# Reading the interface of a minibinder for carbon monoxide dehydrogenase

The target was carbon monoxide dehydrogenase from Myxococcia, possibly a single domain of it, and the binder was a 90-residue miniprotein.

Target sequence: MPKFRHEYTHDVDAVFQLLTSPDALRKRCEALGERDVKVEVSEEGETTKTRVAREVEQELPGFAKKLFKPTNVLVEKEEWQTRGDRKTAKGQLKIVGTGATIDSTITLSPRGTGSVYEIDFHVTAKAPLIRKKLEAFIGETALESLRKQHEHFARVLAG

Starting design: MYFIRKKVAKRVILISDKGEEFKVFNEIYLIKEEDGLSLYQFIIDVEFKGKVYPFIATAIAKDFEEGKDKAKEAIEMAIDIVKKYDKLNQ

Co-folded model of the target and the binder:
């Protein structure tokens, strides 16, 4: 199960505000070159839900080039809740048209005067003959995207 | 008569469609519950090309999930109205 961790100098509330800001989520996608961005943020009771849909162009490895198009629509959903001094979420990313999904659990927790973002995720792909290779590629691509996303947010927080 | 006016959702939706950008602010209020049905009110503000277009709608639904589906329908209709109004003023 792949894991990703990013440490922020800013506290939980400051980082959470960016992670659930409609404008910040749109700018995150634009900074990564993602197109046709649609963002929805909904506050329902004590739950904050985010939905980010966008079009991504990805260079494919040789084993996938004949089976998949390089342009995909990604639909990312997160449901956030407050648990004591931290924020937690369950997330799902769907790669539309491929049958691939990434399911995740996320924690944003205090660390000294700052915070730490942690995500555990699981890739499921439905592709006969190449399933394991495709899942590994999707997982590696997700890790790279997570690094870029959180480096972007770190730069936004720094000013 | 039993009467609730409770905000049950506050939403911001950003849509980019064919180079046109819409920002929608939506609040959902629960107005009344009776006999397994709920009356919802939707406050919808559509921002497009620097102008804000207000809409109010209501719907009867079995639960909050259906209420959200009906709010989505109302928002889509509001966007279509704004598009038509914008074309008439070109």
């Amino acid at each position: 199960m792949p894991k990703f961790r990013h440490e922020y100098t800013h506290d939980v509330d400051a980082v959470f505000q960016l992670l659930t800001s409609p404008d910040a989520l749109r700018k995150r996608c634009e900074a990564l070159g993602e197109r046709d961005v649609k963002v929805e943020v909904s506050e329902e009771g004590e739950t904050t839900k985010t939905r980010v849909a966008r079009e991504v162009e990805q260079e494919l490895p040789g084993f996938a080039k004949k089976l998949f198009k390089p342009t995909n629509v990604l639909v990312e959903k997160e449901e956030w809740q407050t648990r004591g001094d931290r924020k937690t979420a369950k997330g799902q990313l769907k790669i539309v048209g491929t049958g691939a999904t990434i399911d995740s659990t996320i924690t944003l927790s205090p660390r000294g005067t700052g915070s730490v973002y942690e995500i555990d995720f699981h890739v499921t792909a439905k592709a006969p003959l190449i399933r394991k290779k495709l899942e590994a590629f999707i997982g590696e691509t997700a890790l790279e995207s997570l690094r870029k996303q959180h480096e972007h947010f770190a730069r936004v927080l720094a000013g | 008569m039993y009467f609730i006016r409770k905000k049950v959702a506050k939403r911001v939706i950003l849509i980019s469609d064919k180079g046109e950008e819409f920002k929608v602010f939506n609040e959902i209020y629960l107005i009344k519950e009776e006999d397994g049905l709920s009356l919802y009110q939707f406050i919808i503000d559509v921002e497009f090309k620097g102008k804000v277009y207000p809409f109010i709608a209501t719907a009867i639904a079995k639960d909050f999930e259906e209420g959200k589906d009906k709010a989505k329908e109302a928002i889509e209709m509001a966007i279509d109205i704004v598009k038509k109004y914008d074309k008439l003023n070109q």

The structures and binding effects described here all came from computation, so they are plausible estimates rather than measurements.

In the starting model, the binder's first strand lay alongside a target strand. Binder Lys10, Val12 and Leu14 made backbone hydrogen bonds with target Glu43, Val41 and Val39, respectively. Val12 and Leu14 also rested against Pro22 on a target helix, whose Asp23 and Arg26 formed salt bridges with Lys23 and Glu21 of the binder's second strand. From the binder's first helix, Phe64 and Lys68 reached target Glu44.

Each mutant was compared with the baseline, meaning the best design up to that point.

## 1. Binder positions 11 and 12

With tyrosine in place of Arg11 and glutamate in place of Val12, the mutant was predicted to bind far more weakly. On the first strand, Arg11 had formed a salt bridge with target Glu40 and lain against Ser42, while Val12 had covered target Pro22. The mutant could not be placed reliably, so its contacts were unknown. A carboxylate beside a nonpolar proline ring is a plausible liability, but either change could have been responsible.

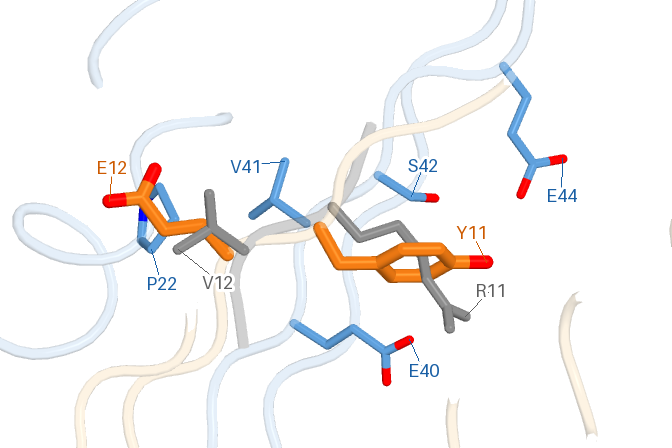
Tyrosine in place of Arg11 and glutamate in place of Val12 near target Pro22, Glu40 and Ser42, with old side chains gray, new ones orange and target residues blue. These views use one predicted model apiece and draw its polar contacts as dashes; the text follows the consensus of the predictions, so the two can differ.

## 2. Binder positions 23, 64 and 68

This mutant had leucine in place of Lys23, tryptophan in place of Phe64 and leucine in place of Lys68, and it ranked about level with the baseline. The leucines gave up the salt bridges to target Asp23 and Glu44, although removing Lys68 also took a positive charge away from target Lys49. Trp64 kept the packing against Glu44 and added a hydrogen bond to it. Gains and losses may have cancelled, and the starting design remained the baseline.

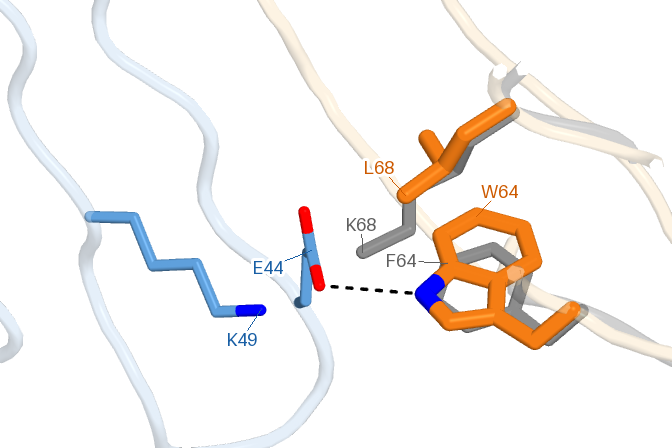
Tryptophan in place of Phe64 and leucine in place of Lys68, with target Glu44 and Lys49.

## 3. Binder positions 11, 21 and 64

Predicted binding was much weaker with phenylalanine in place of Arg11, phenylalanine in place of Glu21 and methionine in place of Phe64. Uncharged rings could not replace the salt bridges to target Glu40 and Arg26, and the model found no dependable arrangement for the complex. Both mutants with an aromatic residue at position 11 had now fared badly, though neither tested it alone.

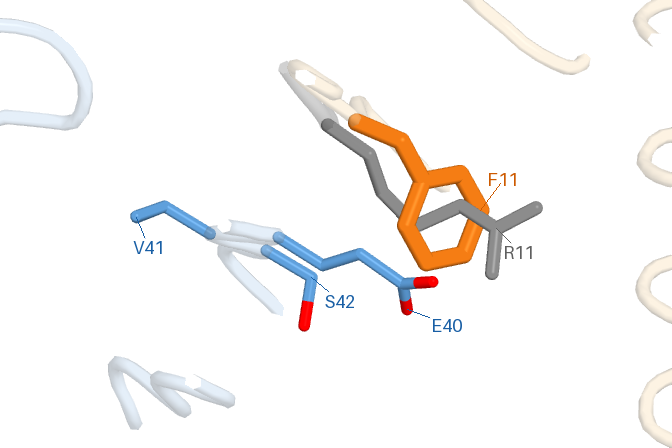
Phenylalanine in place of Arg11, with target Glu40, Val41 and Ser42.

## 4. Binder position 13

Tryptophan in place of Ile13 gave a mutant predicted to bind worse. Ile13 had packed against target Glu40 from the middle of the paired strand, whereas the mutant's position on the target was uncertain. Isoleucine branches at its beta carbon, which favors strand geometry, and the much larger indole may have fitted this spot poorly.

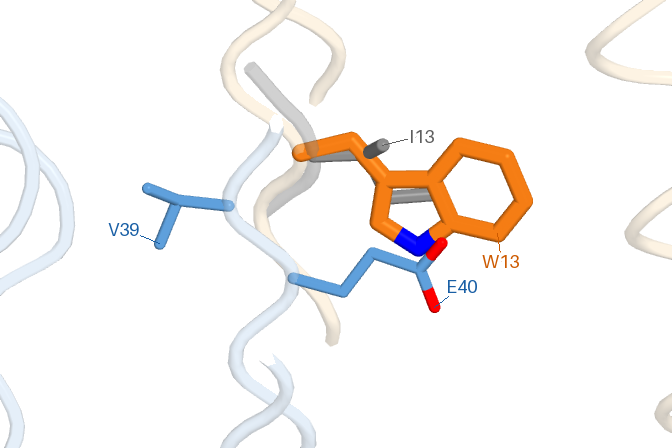
Tryptophan in place of Ile13, with target Val39 and Glu40.

## 5. Binder position 68

With valine in place of Lys68, the design was predicted to bind more tightly. The lysine, on the first helix, had made a salt bridge with target Glu44 but also sat near the positive target Lys49. Valine made no persistent target contact in this model. Relief of repulsion was one possible explanation, though an exposed salt bridge and a nearby like charge can largely offset each other. This mutant became the baseline.

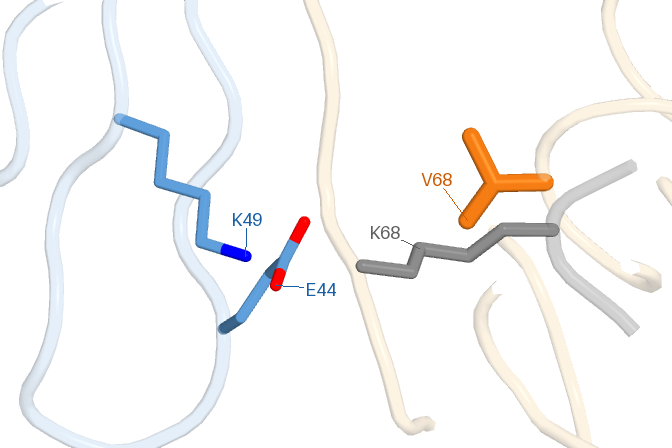
Valine in place of Lys68, with target Glu44 and Lys49.

## 6. Binder position 72

Tyrosine in place of Lys72 ranked lower than the baseline. Both side chains, farther along the same helix, only grazed target Glu40, so the contacts did not explain the drop. Lysine may have offered some longer-range attraction to this acidic strand.

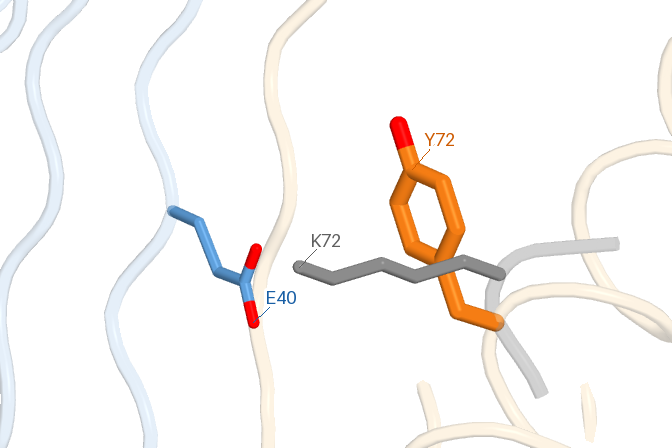
Tyrosine in place of Lys72, with target Glu40.

## 7. Binder position 10

The mutant with asparagine in place of Lys10 was predicted to bind far worse. Lys10 had made a backbone hydrogen bond with target Glu43, and no trustworthy complex emerged without it. Asparagine could in principle make the same bond, but it is a poorer strand former and lacks the positive charge. A side chain can evidently matter to the prediction even where the contact runs through the backbone.

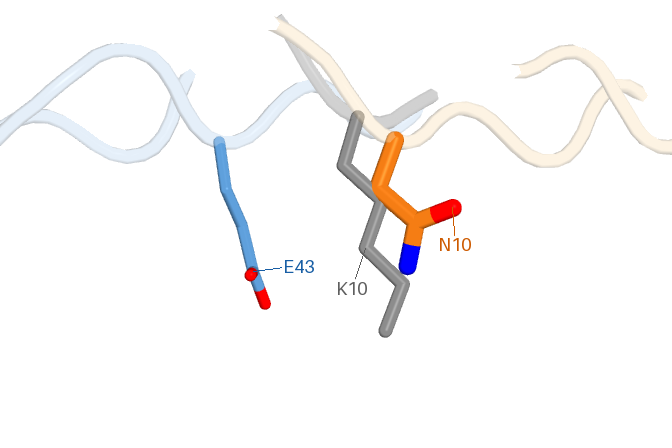
Asparagine in place of Lys10, with target Glu43.

## 8. Binder positions 15, 34 and 64

Phenylalanine in place of Ile15, asparagine in place of Glu34 and leucine in place of Phe64 together made predicted binding stronger. Phe15 lay against target Lys38, as isoleucine had, and Leu64 kept the contact with target Glu44. Position 34, on the second strand, stayed clear of the target.

An aromatic face can cover a lysine's hydrocarbon chain and attract its charge, which made Phe15 a candidate for the gain, although this mutant could not separate the changes. The gain came despite losing the salt bridge from binder Arg11 to target Glu40 and a backbone hydrogen bond from binder Ser16 to target Val37. All three changes entered the baseline.

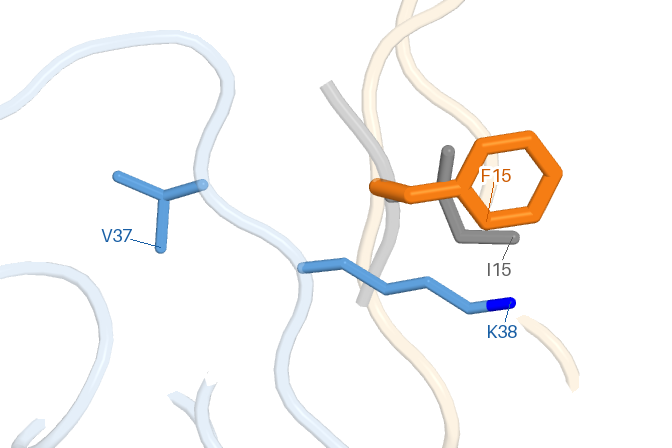
Phenylalanine in place of Ile15, with target Val37 and Lys38.

## 9. Binder positions 11 and 23

With threonine in place of Arg11 and arginine in place of Lys23, the mutant was predicted to bind better. Arg11 by now only packed against target Ser42. Threonine, a good strand former with a short reach, kept that contact and added a hydrogen bond. Binder Arg23 preserved the salt bridge to target Asp23, though it came close to the like-charged target Arg26.

Elsewhere, binder Ala9 gained contact with target Glu44, while binder Leu64 lost it and Leu14 lost its packing against target Arg26. The new hydrogen bond may have helped, but neither change was tested alone. Both were carried forward.

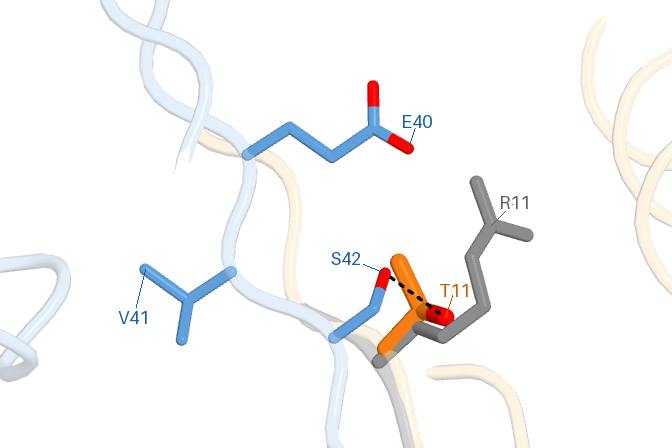
Threonine in place of Arg11, with target Glu40, Val41 and Ser42.

## 10. Binder position 5

Lysine in place of Arg5 left predicted binding essentially unchanged. The change conserved the charge in a loop where neither residue made lasting contact with the target. The baseline kept its arginine.

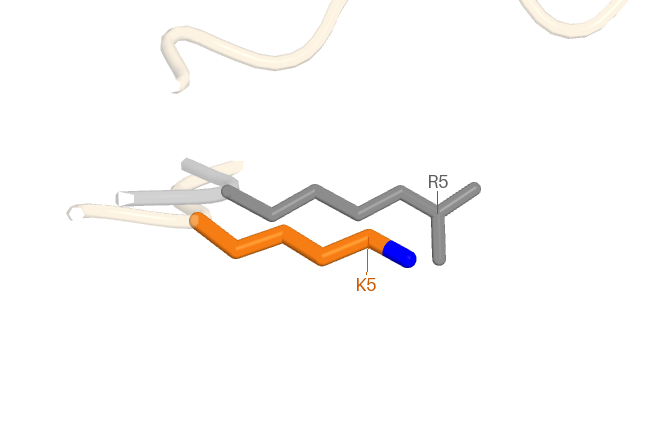
Lysine in place of Arg5, with no target residue near enough to be drawn.

## 11. Binder position 14

Glutamate in place of Leu14 ranked far lower. Leucine had packed against target Pro22 and Asp23. Glutamate retained the Pro22 contact and the backbone bond to target Val39, and even formed a salt bridge with target Arg26. However, it put a negative charge beside target Asp23, and the salt bridges made by binder Glu21 and Arg23 disappeared. The new ion pair seemed to come at the expense of the existing network.

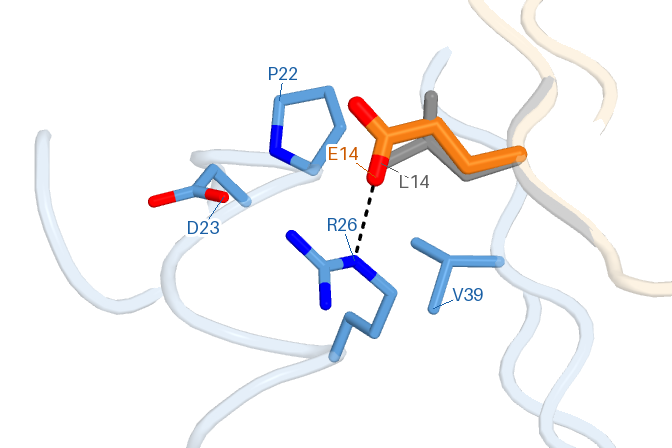
Glutamate in place of Leu14, with target Pro22, Asp23, Arg26 and Val39.

## 12. Binder positions 16, 26 and 68

A mutant with asparagine in place of Ser16, valine in place of Asn26 and lysine in place of Val68 was predicted to bind about as well as the baseline. Position 16 only brushed the target around Val37, and binder position 26 stayed out of the interface. Val68 had by now settled against target Glu44, and lysine restored both the salt bridge there and the proximity to target Lys49. Valine's earlier advantage may have depended on its surroundings, or the other changes may have masked it. None of the three was adopted.

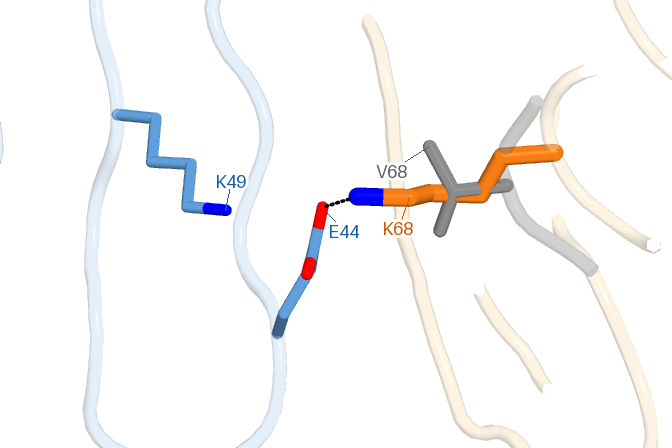
Lysine in place of Val68, with target Glu44 and Lys49.

## 13. Binder positions 14 and 72

With tyrosine in place of Leu14 and methionine in place of Lys72, predicted binding was much weaker. Tyr14 kept the backbone bond to target Val39 but lay against Arg26, giving up leucine's packing on Pro22 and Asp23. Met72, like lysine, scarcely reached target Glu40. The ring may have fitted the target helix poorly, but replacing Lys72 had been costly before and could have contributed.

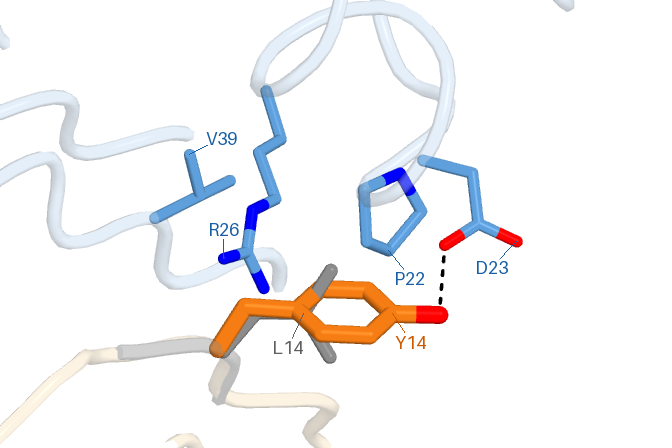
Tyrosine in place of Leu14, with target Pro22, Asp23, Arg26 and Val39.

## 14. Binder position 76

Glutamine in place of Glu76 made no appreciable difference to the ranking. This helix residue had only a glancing contact with target Lys38, which glutamine lost. Its charge apparently contributed little, and the baseline stood.

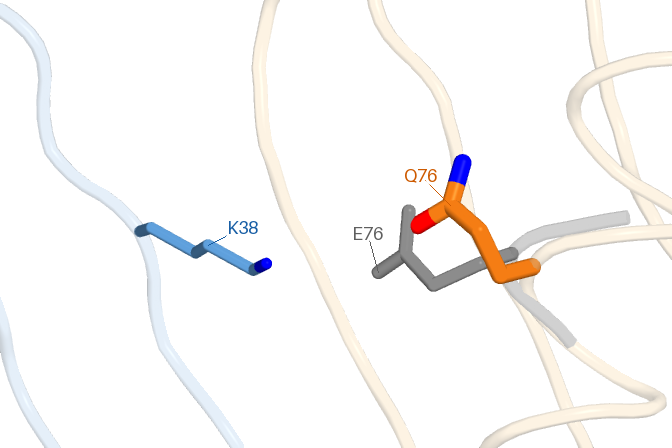
Glutamine in place of Glu76, with target Lys38.

## 15. Binder position 15

With isoleucine in place of Phe15, the design was predicted to bind far more weakly. Isoleucine still packed against target Lys38, and binder Leu14 and Ser16 even regained their contacts with target Arg26 and Val37. This reversal isolated one change from mutant 8 and showed that the baseline depended on Phe15. The contacts alone did not say why, but the ring's broad face probably suited the lysine better.

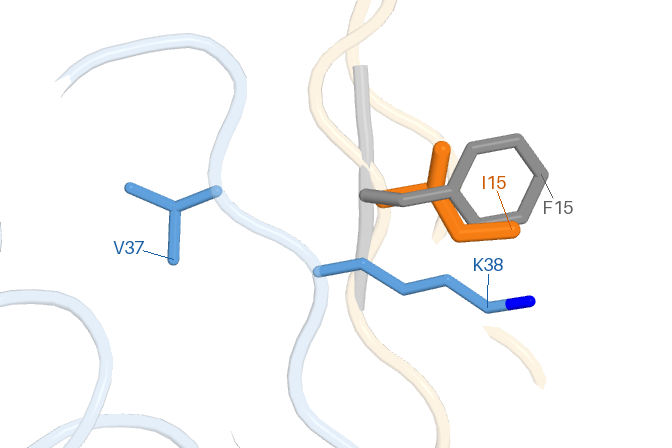
Isoleucine in place of Phe15, with target Val37 and Lys38.

## 16. Binder positions 13, 72 and 76

The mutant with phenylalanine in place of Ile13, asparagine in place of Lys72 and asparagine in place of Glu76 was predicted to bind much worse. Ile13 had spanned target Lys38 and Glu40, whereas phenylalanine touched only Glu40. Both asparagines lost the faint contacts of their predecessors, and asparagine tends to destabilize helices. The result agreed with mutants 4 and 6, but could not be assigned to one change.

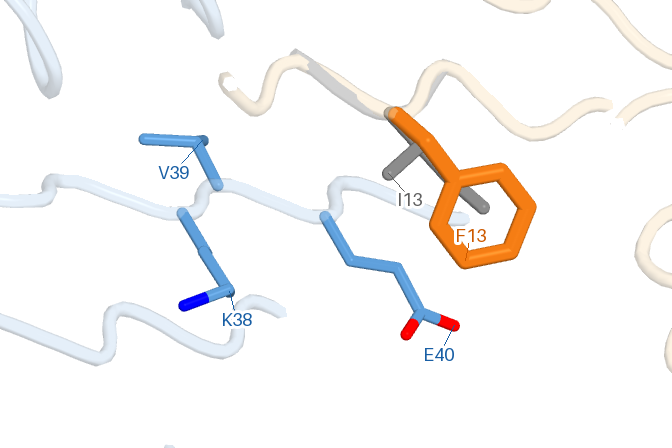
Phenylalanine in place of Ile13, with target Lys38, Val39 and Glu40.

## What the predictions favored

Mutant 9 was the best design overall. It ranked far higher than the start and had a confidently modelled interface, carrying Thr11, Phe15, Arg23, Asn34, Leu64 and Val68.

Final design: MYFIRKKVAKTVILFSDKGEEFRVFNEIYLIKENDGLSLYQFIIDVEFKGKVYPFIATAIAKDLEEGVDKAKEAIEMAIDIVKKYDKLNQ

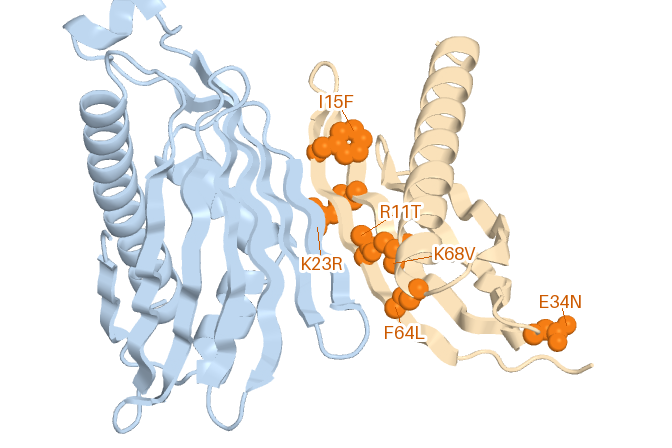
The final complex, with the target pale blue, the binder pale orange and side chains that differ from the start as orange spheres.

The predictions favored a binder strand paired with the target's, with backbone bonds from binder Val8, Lys10, Val12 and Leu14 to target Gly45, Glu43, Val41 and Val39. Facing the target helix, they favored aliphatic Val12 and Leu14 over Pro22, flanked by an acid at binder position 21 for target Arg26 and a base at position 23 for target Asp23. On the strand's other face, the best design used a small hydroxyl-bearing Thr11 for target Ser42, a branched Ile13 across Lys38 and Glu40, and an aromatic Phe15 against Lys38. Valine at binder position 68 served beside target Glu44, though the preference there was less firm.

The changes to avoid were glutamate at binder position 14, asparagine at 10, tryptophan at 13, tyrosine at 72 and a return to isoleucine at 15. Aromatics at 11 or 14, phenylalanine at 13 and glutamate at 12 were also suspect, though seen only in combination. Throughout, the predictions favored side chains that fitted the paired strand, and an extra salt bridge was no guarantee of a higher rank.